# Side chains at the interface of a minibinder and an RCK domain protein

The target is an RCK N-terminal domain-containing protein from Chloroflexota: MKIVITNINKLTLDLANFLSNESEKYEIILLSEKTKHSNNNLQKMIKIYDVKNDLIASILNLDLDNKDIIICNFDNNYDNNIVAQNILNKNQNIKIYILVSDDSLLDLYNNNDHITVINVNNVINNLLMKTISQEQ

The starting design is a minibinder of 89 residues: GVEEFIDTMERILREAGQEEGLRIVAEARARVDSLPEDQPDPRAMAALKMANDLRLVALRAGLRDVLDELAPALNAFYVEARREKAEAQ

Predicted starting complex, target first:
Amino acid sequence: MKIVITNINKLTLDLANFLSNESEKYEIILLSEKTKHSNNNLQKMIKIYDVKNDLIASILNLDLDNKDIIICNFDNNYDNNIVAQNILNKNQNIKIYILVSDDSLLDLYNNNDHITVINVNNVINNLLMKTISQEQ
Amino acid sequence: GVEEFIDTMERILREAGQEEGLRIVAEARARVDSLPEDQPDPRAMAALKMANDLRLVALRAGLRDVLDELAPALNAFYVEARREKAEAQ
């Protein structure tokens, strides 16, 4: 199973290492829009590809199946949406996860069964509140 | 930019004879026209919502040719939008 992760940042690097440790059956692929990434603490089994200014074409050239997964974490939710829509226009059955920091622009993802949006801050806040409540 | 993307989608849907799609394009154009020209984020949001709605219509109607033309049109809009953002910084 291929798991494609883009864009490269601290969160997605940590996620790639975590997923690589969970199963040898995951083929973890990081796509970078930058020419170089230095000082990465990446496991040797993780593949990094330089997309050279055409991220969407690079993803589509990976010949992804319906069992494969794409994880998007761009700072700008317009980028997240545009990338997701371009991929689904070509392969409507691929599962896409979008990691966001807030709920702004969620209307862009309405009524799409193949896109799952995860608000990372909401997950952290809910877990923290559960922990505080248990300590009281 | 946004107007060029909308014009491209209107042409594609008119060539396909897709009336529901043309209604979606008309709604998006009206929304963009109602927004101040110096507010690029809400205008881009209207165009992206149009693209999502058009994709769903094309999927339900089995319009492979529309889907194949939507992707490069959306990608061209994406590339232009990113270039404009980089120049504004």

The binder lays helices 3 and 4 against a largely helical site. On helix 3, A44, M45 and L48 gather around target Y78, while R55 and L59 reach target L88, N89 and Q92. On helix 4, L74 and the binder's own Y78 both rest on target I82.

Nothing here has been tested at the bench: the structures and all effects on binding are computed. Each step makes substitutions in the template, the best design so far. Target residues are always labelled as such, and all others belong to the binder.

## 1. D41K/Y78N

D41K/Y78N is predicted to weaken binding. In the template, Y78 lies against target I56, D79 and I82, whereas D41 only grazes target Y78. The variant cannot be placed reliably, so its contacts are unknown. Asparagine is too small and polar to replace an aromatic ring, which makes it the likelier cause.

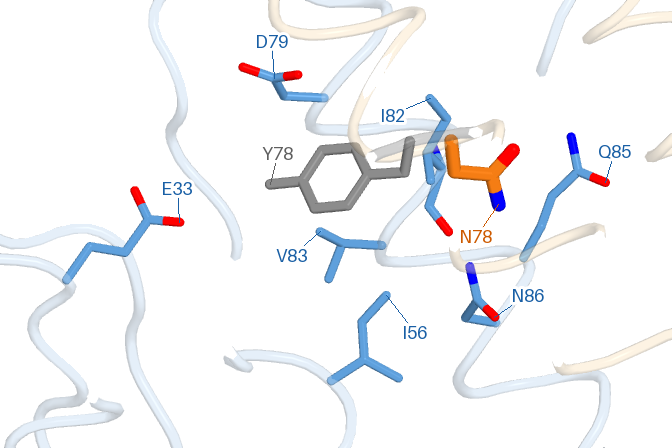
Y78N overlaid on the template's pose, with the old side chain gray, the new one orange and target residues, including I56, D79 and I82, blue. Only one of the repeated predictions is pictured each time, with dashes for its possible hydrogen bonds; the text follows the consensus of the predictions, so the two can differ.

## 2. M45S/A51L

With M45S/A51L, the modelled interaction gets weaker. M45 spans target Y78, L105 and L108, and A51 makes only marginal contact with target Q85. No dependable complex emerges. Serine probably leaves the hydrophobic patch uncovered, though the larger leucine may also fit poorly.

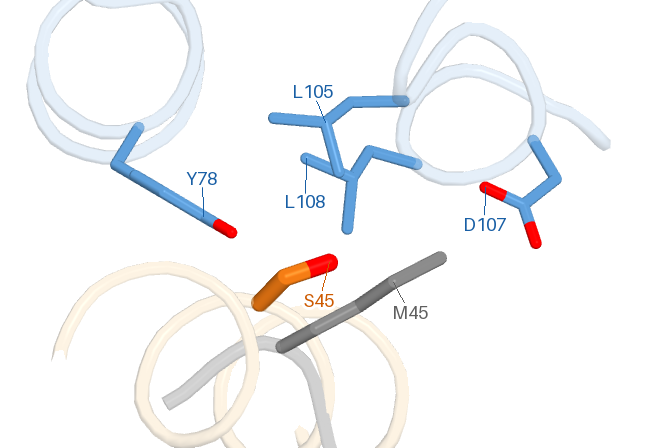
M45S beside target Y78, L105 and L108.

## 3. M45R/E80F

M45R/E80F underperforms in silico, and its placement is uncertain. E80 has no lasting contact with the target, so suspicion falls on position 45. Arginine has the length that serine lacks, but would bring a charge against target Y78, L105 and L108. Both results fit a preference for a nonpolar side chain here.

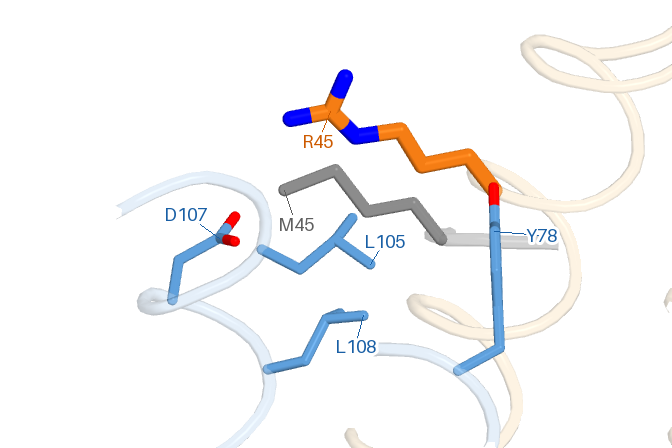
M45R with target Y78, L105, D107 and L108.

## 4. D41E/L74N

The modelled interaction weakens with D41E/L74N. Glutamate keeps the charge of D41 at the rim, a mild change. L74 sits more centrally, against target I82, Q85 and N86, and an amide there would plausibly give up hydrophobic packing. The variant's structure is too uncertain to confirm this.

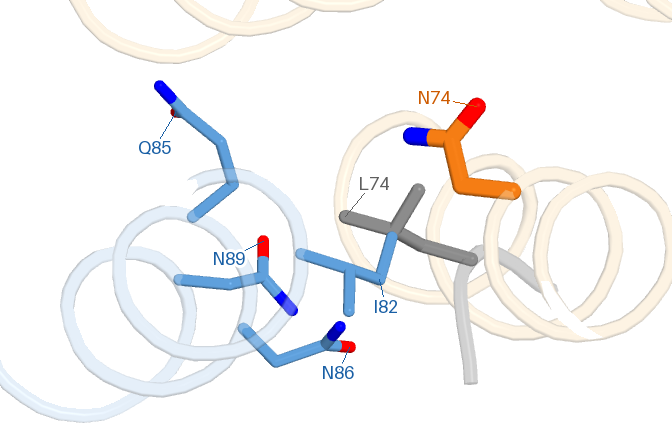
L74N facing target I82, Q85 and N86.

## 5. A51Y/K85Q

A51Y/K85Q is predicted to strengthen binding, and it becomes the template. Both old side chains hardly reach the target. Y51 now lies against target Q85 and hydrogen-bonds to target N89, using both ring and hydroxyl. The binder's new Q85 hydrogen-bonds to target N76 and leans on target Y78.

R55 also gains hydrogen bonds to target N89 and the backbone of target L88. Either substitution, or both, could account for the improvement.

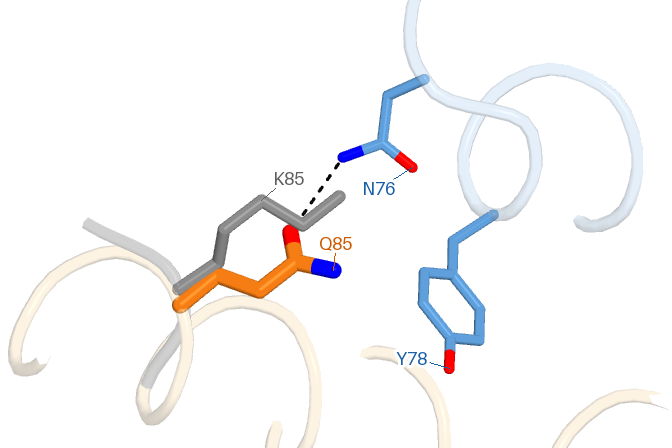
K85Q beside target N76 and Y78.

## 6. N52L/L56D

N52L/L56D underperforms the new template in silico. N52 hydrogen-bonds to target Q85 and the backbone of target L108. Leucine touches the same residues but cannot make those bonds, and D56 gives up the contact that L56 has with target N111.

Elsewhere, A71 gains contact with target N89, but R55 loses its bond to target L88, N75 leaves target I56, and Y78 leaves target Y78. Position 52 seems to need a polar group, although the two effects cannot be separated.

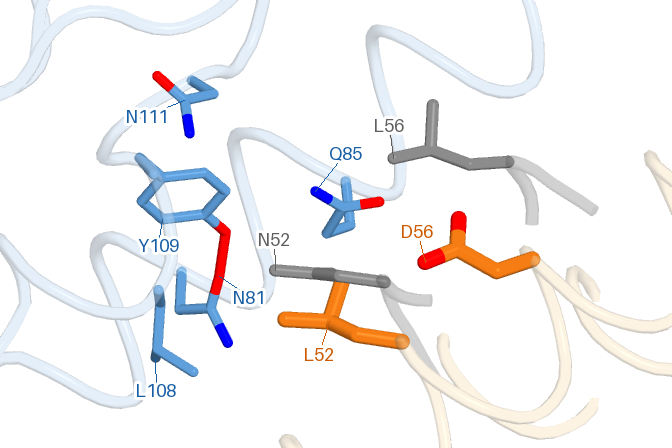
N52L and L56D near target Q85, L108 and N111.

## 7. A44T/L74P

Predicted binding weakens with A44T/L74P, and no clear binding mode is found. In the template, A44 sits against target Y78, and L74 covers target I82 and Q85. Proline may distort helix 4 as well as remove the leucine's packing, while the branched threonine could crowd the target's ring.

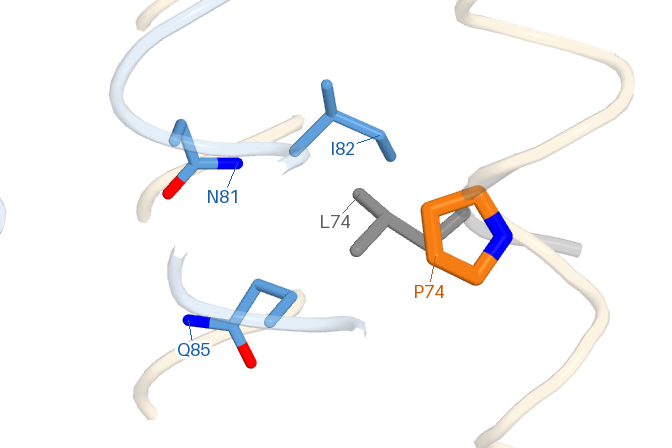
L74P opposite target N81, I82 and Q85.

## 8. L48S/Y78N

L48S/Y78N makes the modelled interaction much weaker. L48 rests on target Y78. The binder's Y78 contacts target I56, Y78, D79 and I82, and also hydrogen-bonds to that aspartate. Shrinking both to small polar residues probably hollows out the centre of the interface, and the variant has no trustworthy placement.

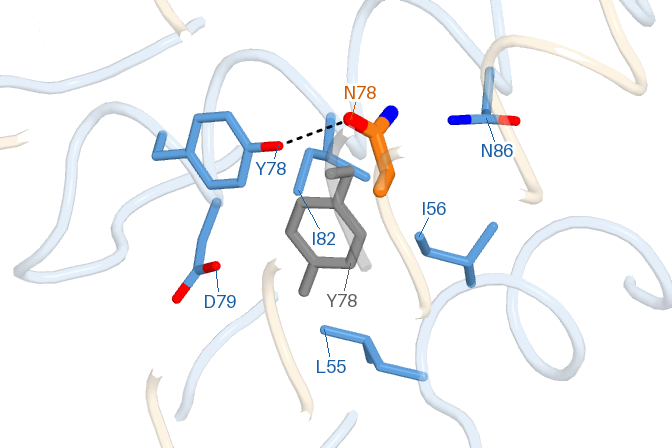
Y78N among target I56, Y78, D79 and I82.

## 9. L48K/A81L

L48K/A81L falls far below the template in silico. Both positions face target Y78, L48 closely and A81 only lightly. The new arrangement is unresolved, but lysine could bury an unpaired charge, and leucine may be too large for the space at 81.

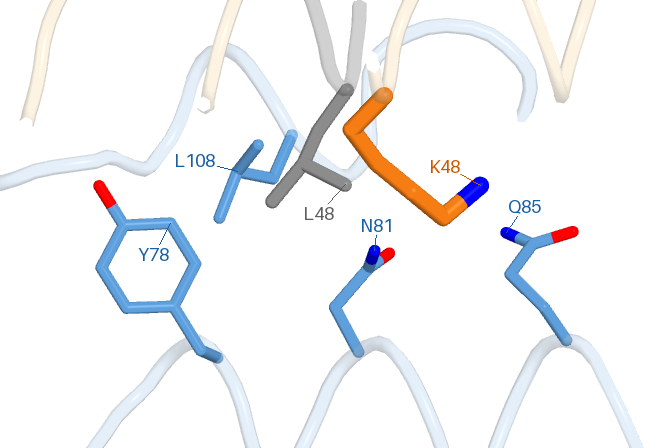
L48K near target Y78, N81, Q85 and L108.

## 10. N75L/R82H

N75L/R82H is predicted to weaken binding greatly. N75 touches target I56 and hydrogen-bonds to target N86, while R82 forms a salt bridge with target D79. Leucine has no polar group, and histidine is shorter than arginine and mostly neutral. Both polar links are presumably lost, though there is no reliable structure to inspect.

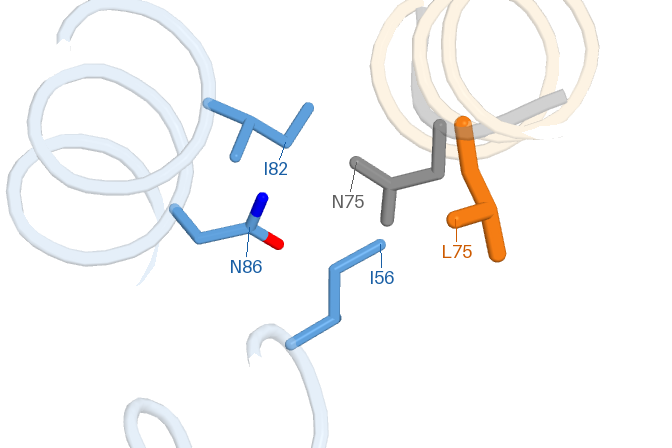
N75L overlaid on the template's pose, with target I56, I82 and N86.

## 11. L56S/R82S

With L56S/R82S, the modelled interaction gets far weaker and the binder's position becomes uncertain. Serine offers less surface to target N111 than L56 does, and at 82 it cannot form the salt bridge to target D79. A second large drop involving R82 points toward that charge pair, without isolating it.

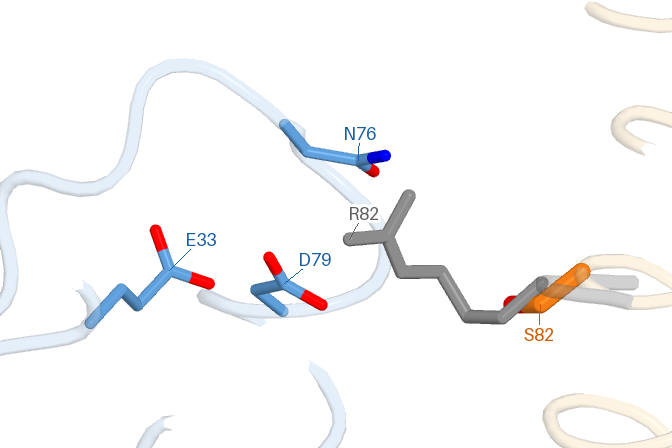
R82S overlaid on the template's pose, with target E33, N76 and D79.

## 12. D41Y/L56P

D41Y/L56P outperforms the template by a wide margin in silico, and both substitutions are carried forward. Where D41 only brushes target Y78, Y41 packs against it and hydrogen-bonds to target N77. P56 retains little of the leucine's contact with target N111, but D53 now hydrogen-bonds to that residue. N52 adds a hydrogen bond to target N81 and packing against target Q85, while R55 loses its bond to the backbone of target L88.

The tyrosine offers the most direct explanation. Proline usually strains a helix, but it may contribute here by shifting its neighbours.

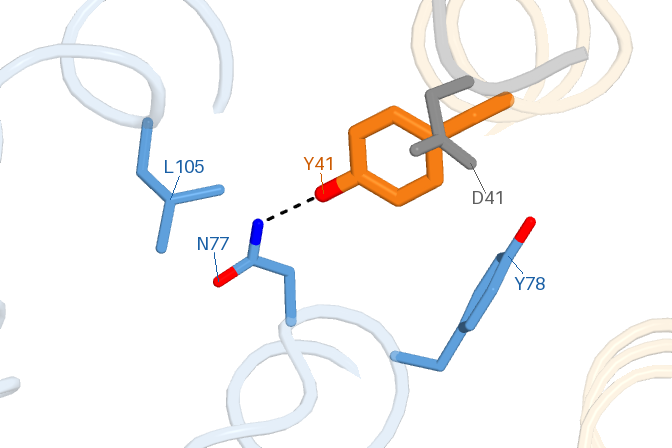
D41Y beside target N77, Y78 and L105.

## 13. Y51A/P56L

Y51A/P56L, which restores two starting residues, is expected to weaken binding. L56 packs against target N111 and N112, a fuller contact than proline makes. A51, however, loses the tyrosine's contacts with target Q85 and N89, and R55 loses its own bond to target N89. The missing tyrosine appears to outweigh anything the leucine adds.

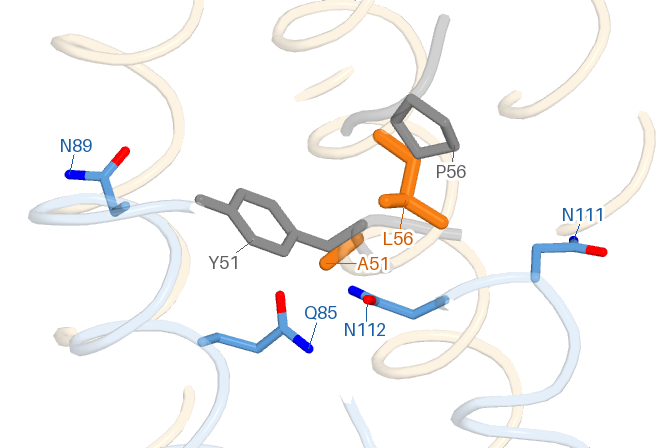
Y51A and P56L with target Q85, N89, N111 and N112.

## 14. K49Y/R82L

Predicted binding weakens sharply with K49Y/R82L, which yields no convincing complex. K49 lies against target D107, and R82 contacts target N76 and Y78 while pairing with target D79. Each substitution removes a positive charge beside an aspartate, so lost charge complementarity is a reasonable reading.

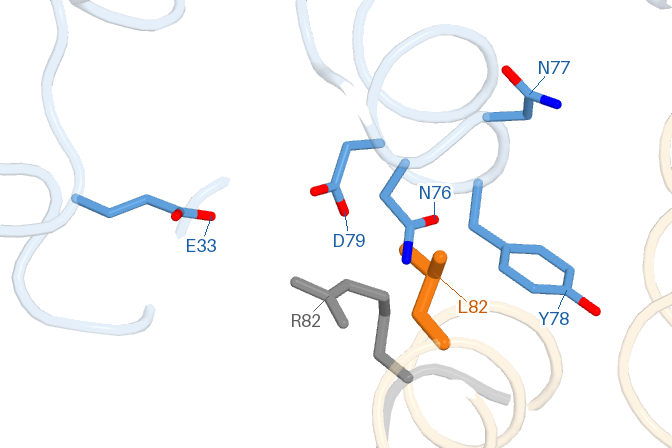
R82L overlaid on the template's pose, near target N76, Y78 and D79.

## 15. L59N/L74S

L59N/L74S underperforms heavily in silico. L59 rests on target Q92, and L74 on target I82 and Q85. The new contacts cannot be assigned, but both substitutions remove nonpolar surface. Asparagine, proline and serine at 74 all accompany losses, suggesting that the leucine's packing matters.

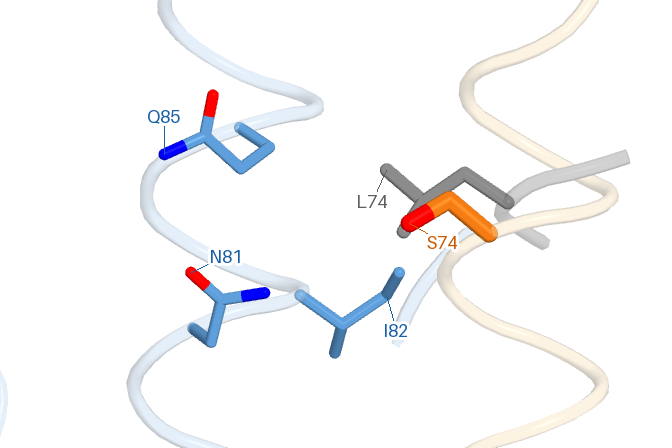
L74S overlaid on the template's pose, with target N81, I82 and Q85.

## 16. Y51T/R64N

The modelled interaction is much weaker with Y51T/R64N, and its geometry is uncertain. Threonine probably cannot reach target Q85 and N89 as Y51 does, while R64 only skims target Q92. These contacts do not explain why the drop exceeds that of step 13, which also removes the tyrosine.

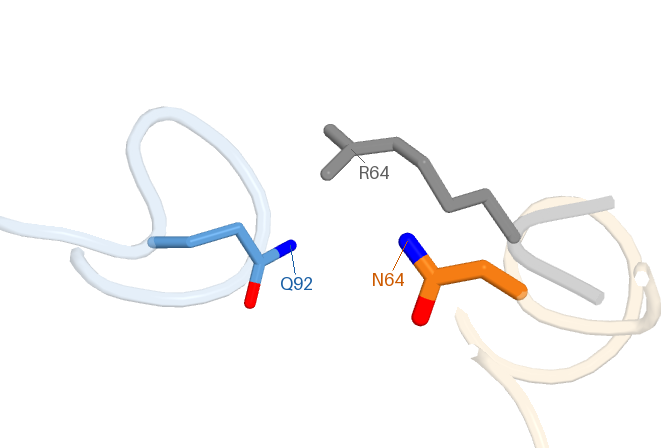
R64N overlaid on the template's pose, near target Q92.

## What the predictions favor

The best design comes from step 12. It carries D41Y/A51Y/L56P/K85Q and is predicted to bind far more strongly than the starting design.

Its sequence is: GVEEFIDTMERILREAGQEEGLRIVAEARARVDSLPEDQPYPRAMAALKMYNDLRPVALRAGLRDVLDELAPALNAFYVEARREQAEAQ

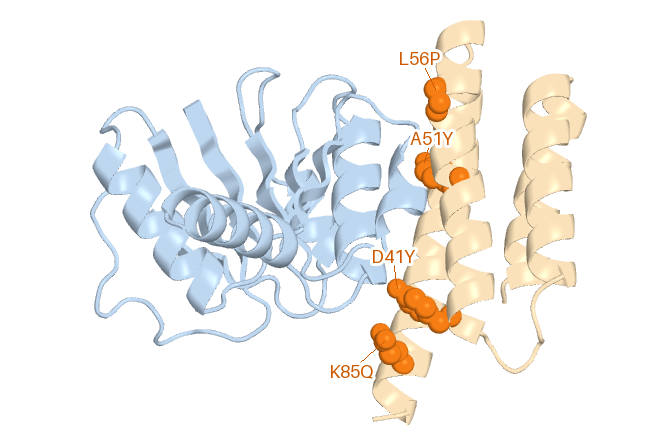
The final complex, with the target pale blue, the binder pale orange and the side chains that differ from the start as orange spheres.

Because the substitutions come in pairs, the preference at any one position is an inference. The predictions favor a well-packed centre: A44, M45 and L48 supply nonpolar surface to target Y78, while L74 and the aromatic Y78 cover target I82. Toward the edges, they favor side chains that both pack and hydrogen-bond, with Y41 reaching target N77, Y51 reaching target N89 and Q85 reaching target N76.

They also favor keeping the amides N52 and N75 for their hydrogen bonds, and the positive R82, perhaps with K49, beside the target's aspartates. Proline is tolerated at 56, but its benefit is unproven. The changes to avoid are polar or charged residues at 45, 48 and 74, proline at 74, loss of the ring at 51 or 78, and loss of the charge at 82.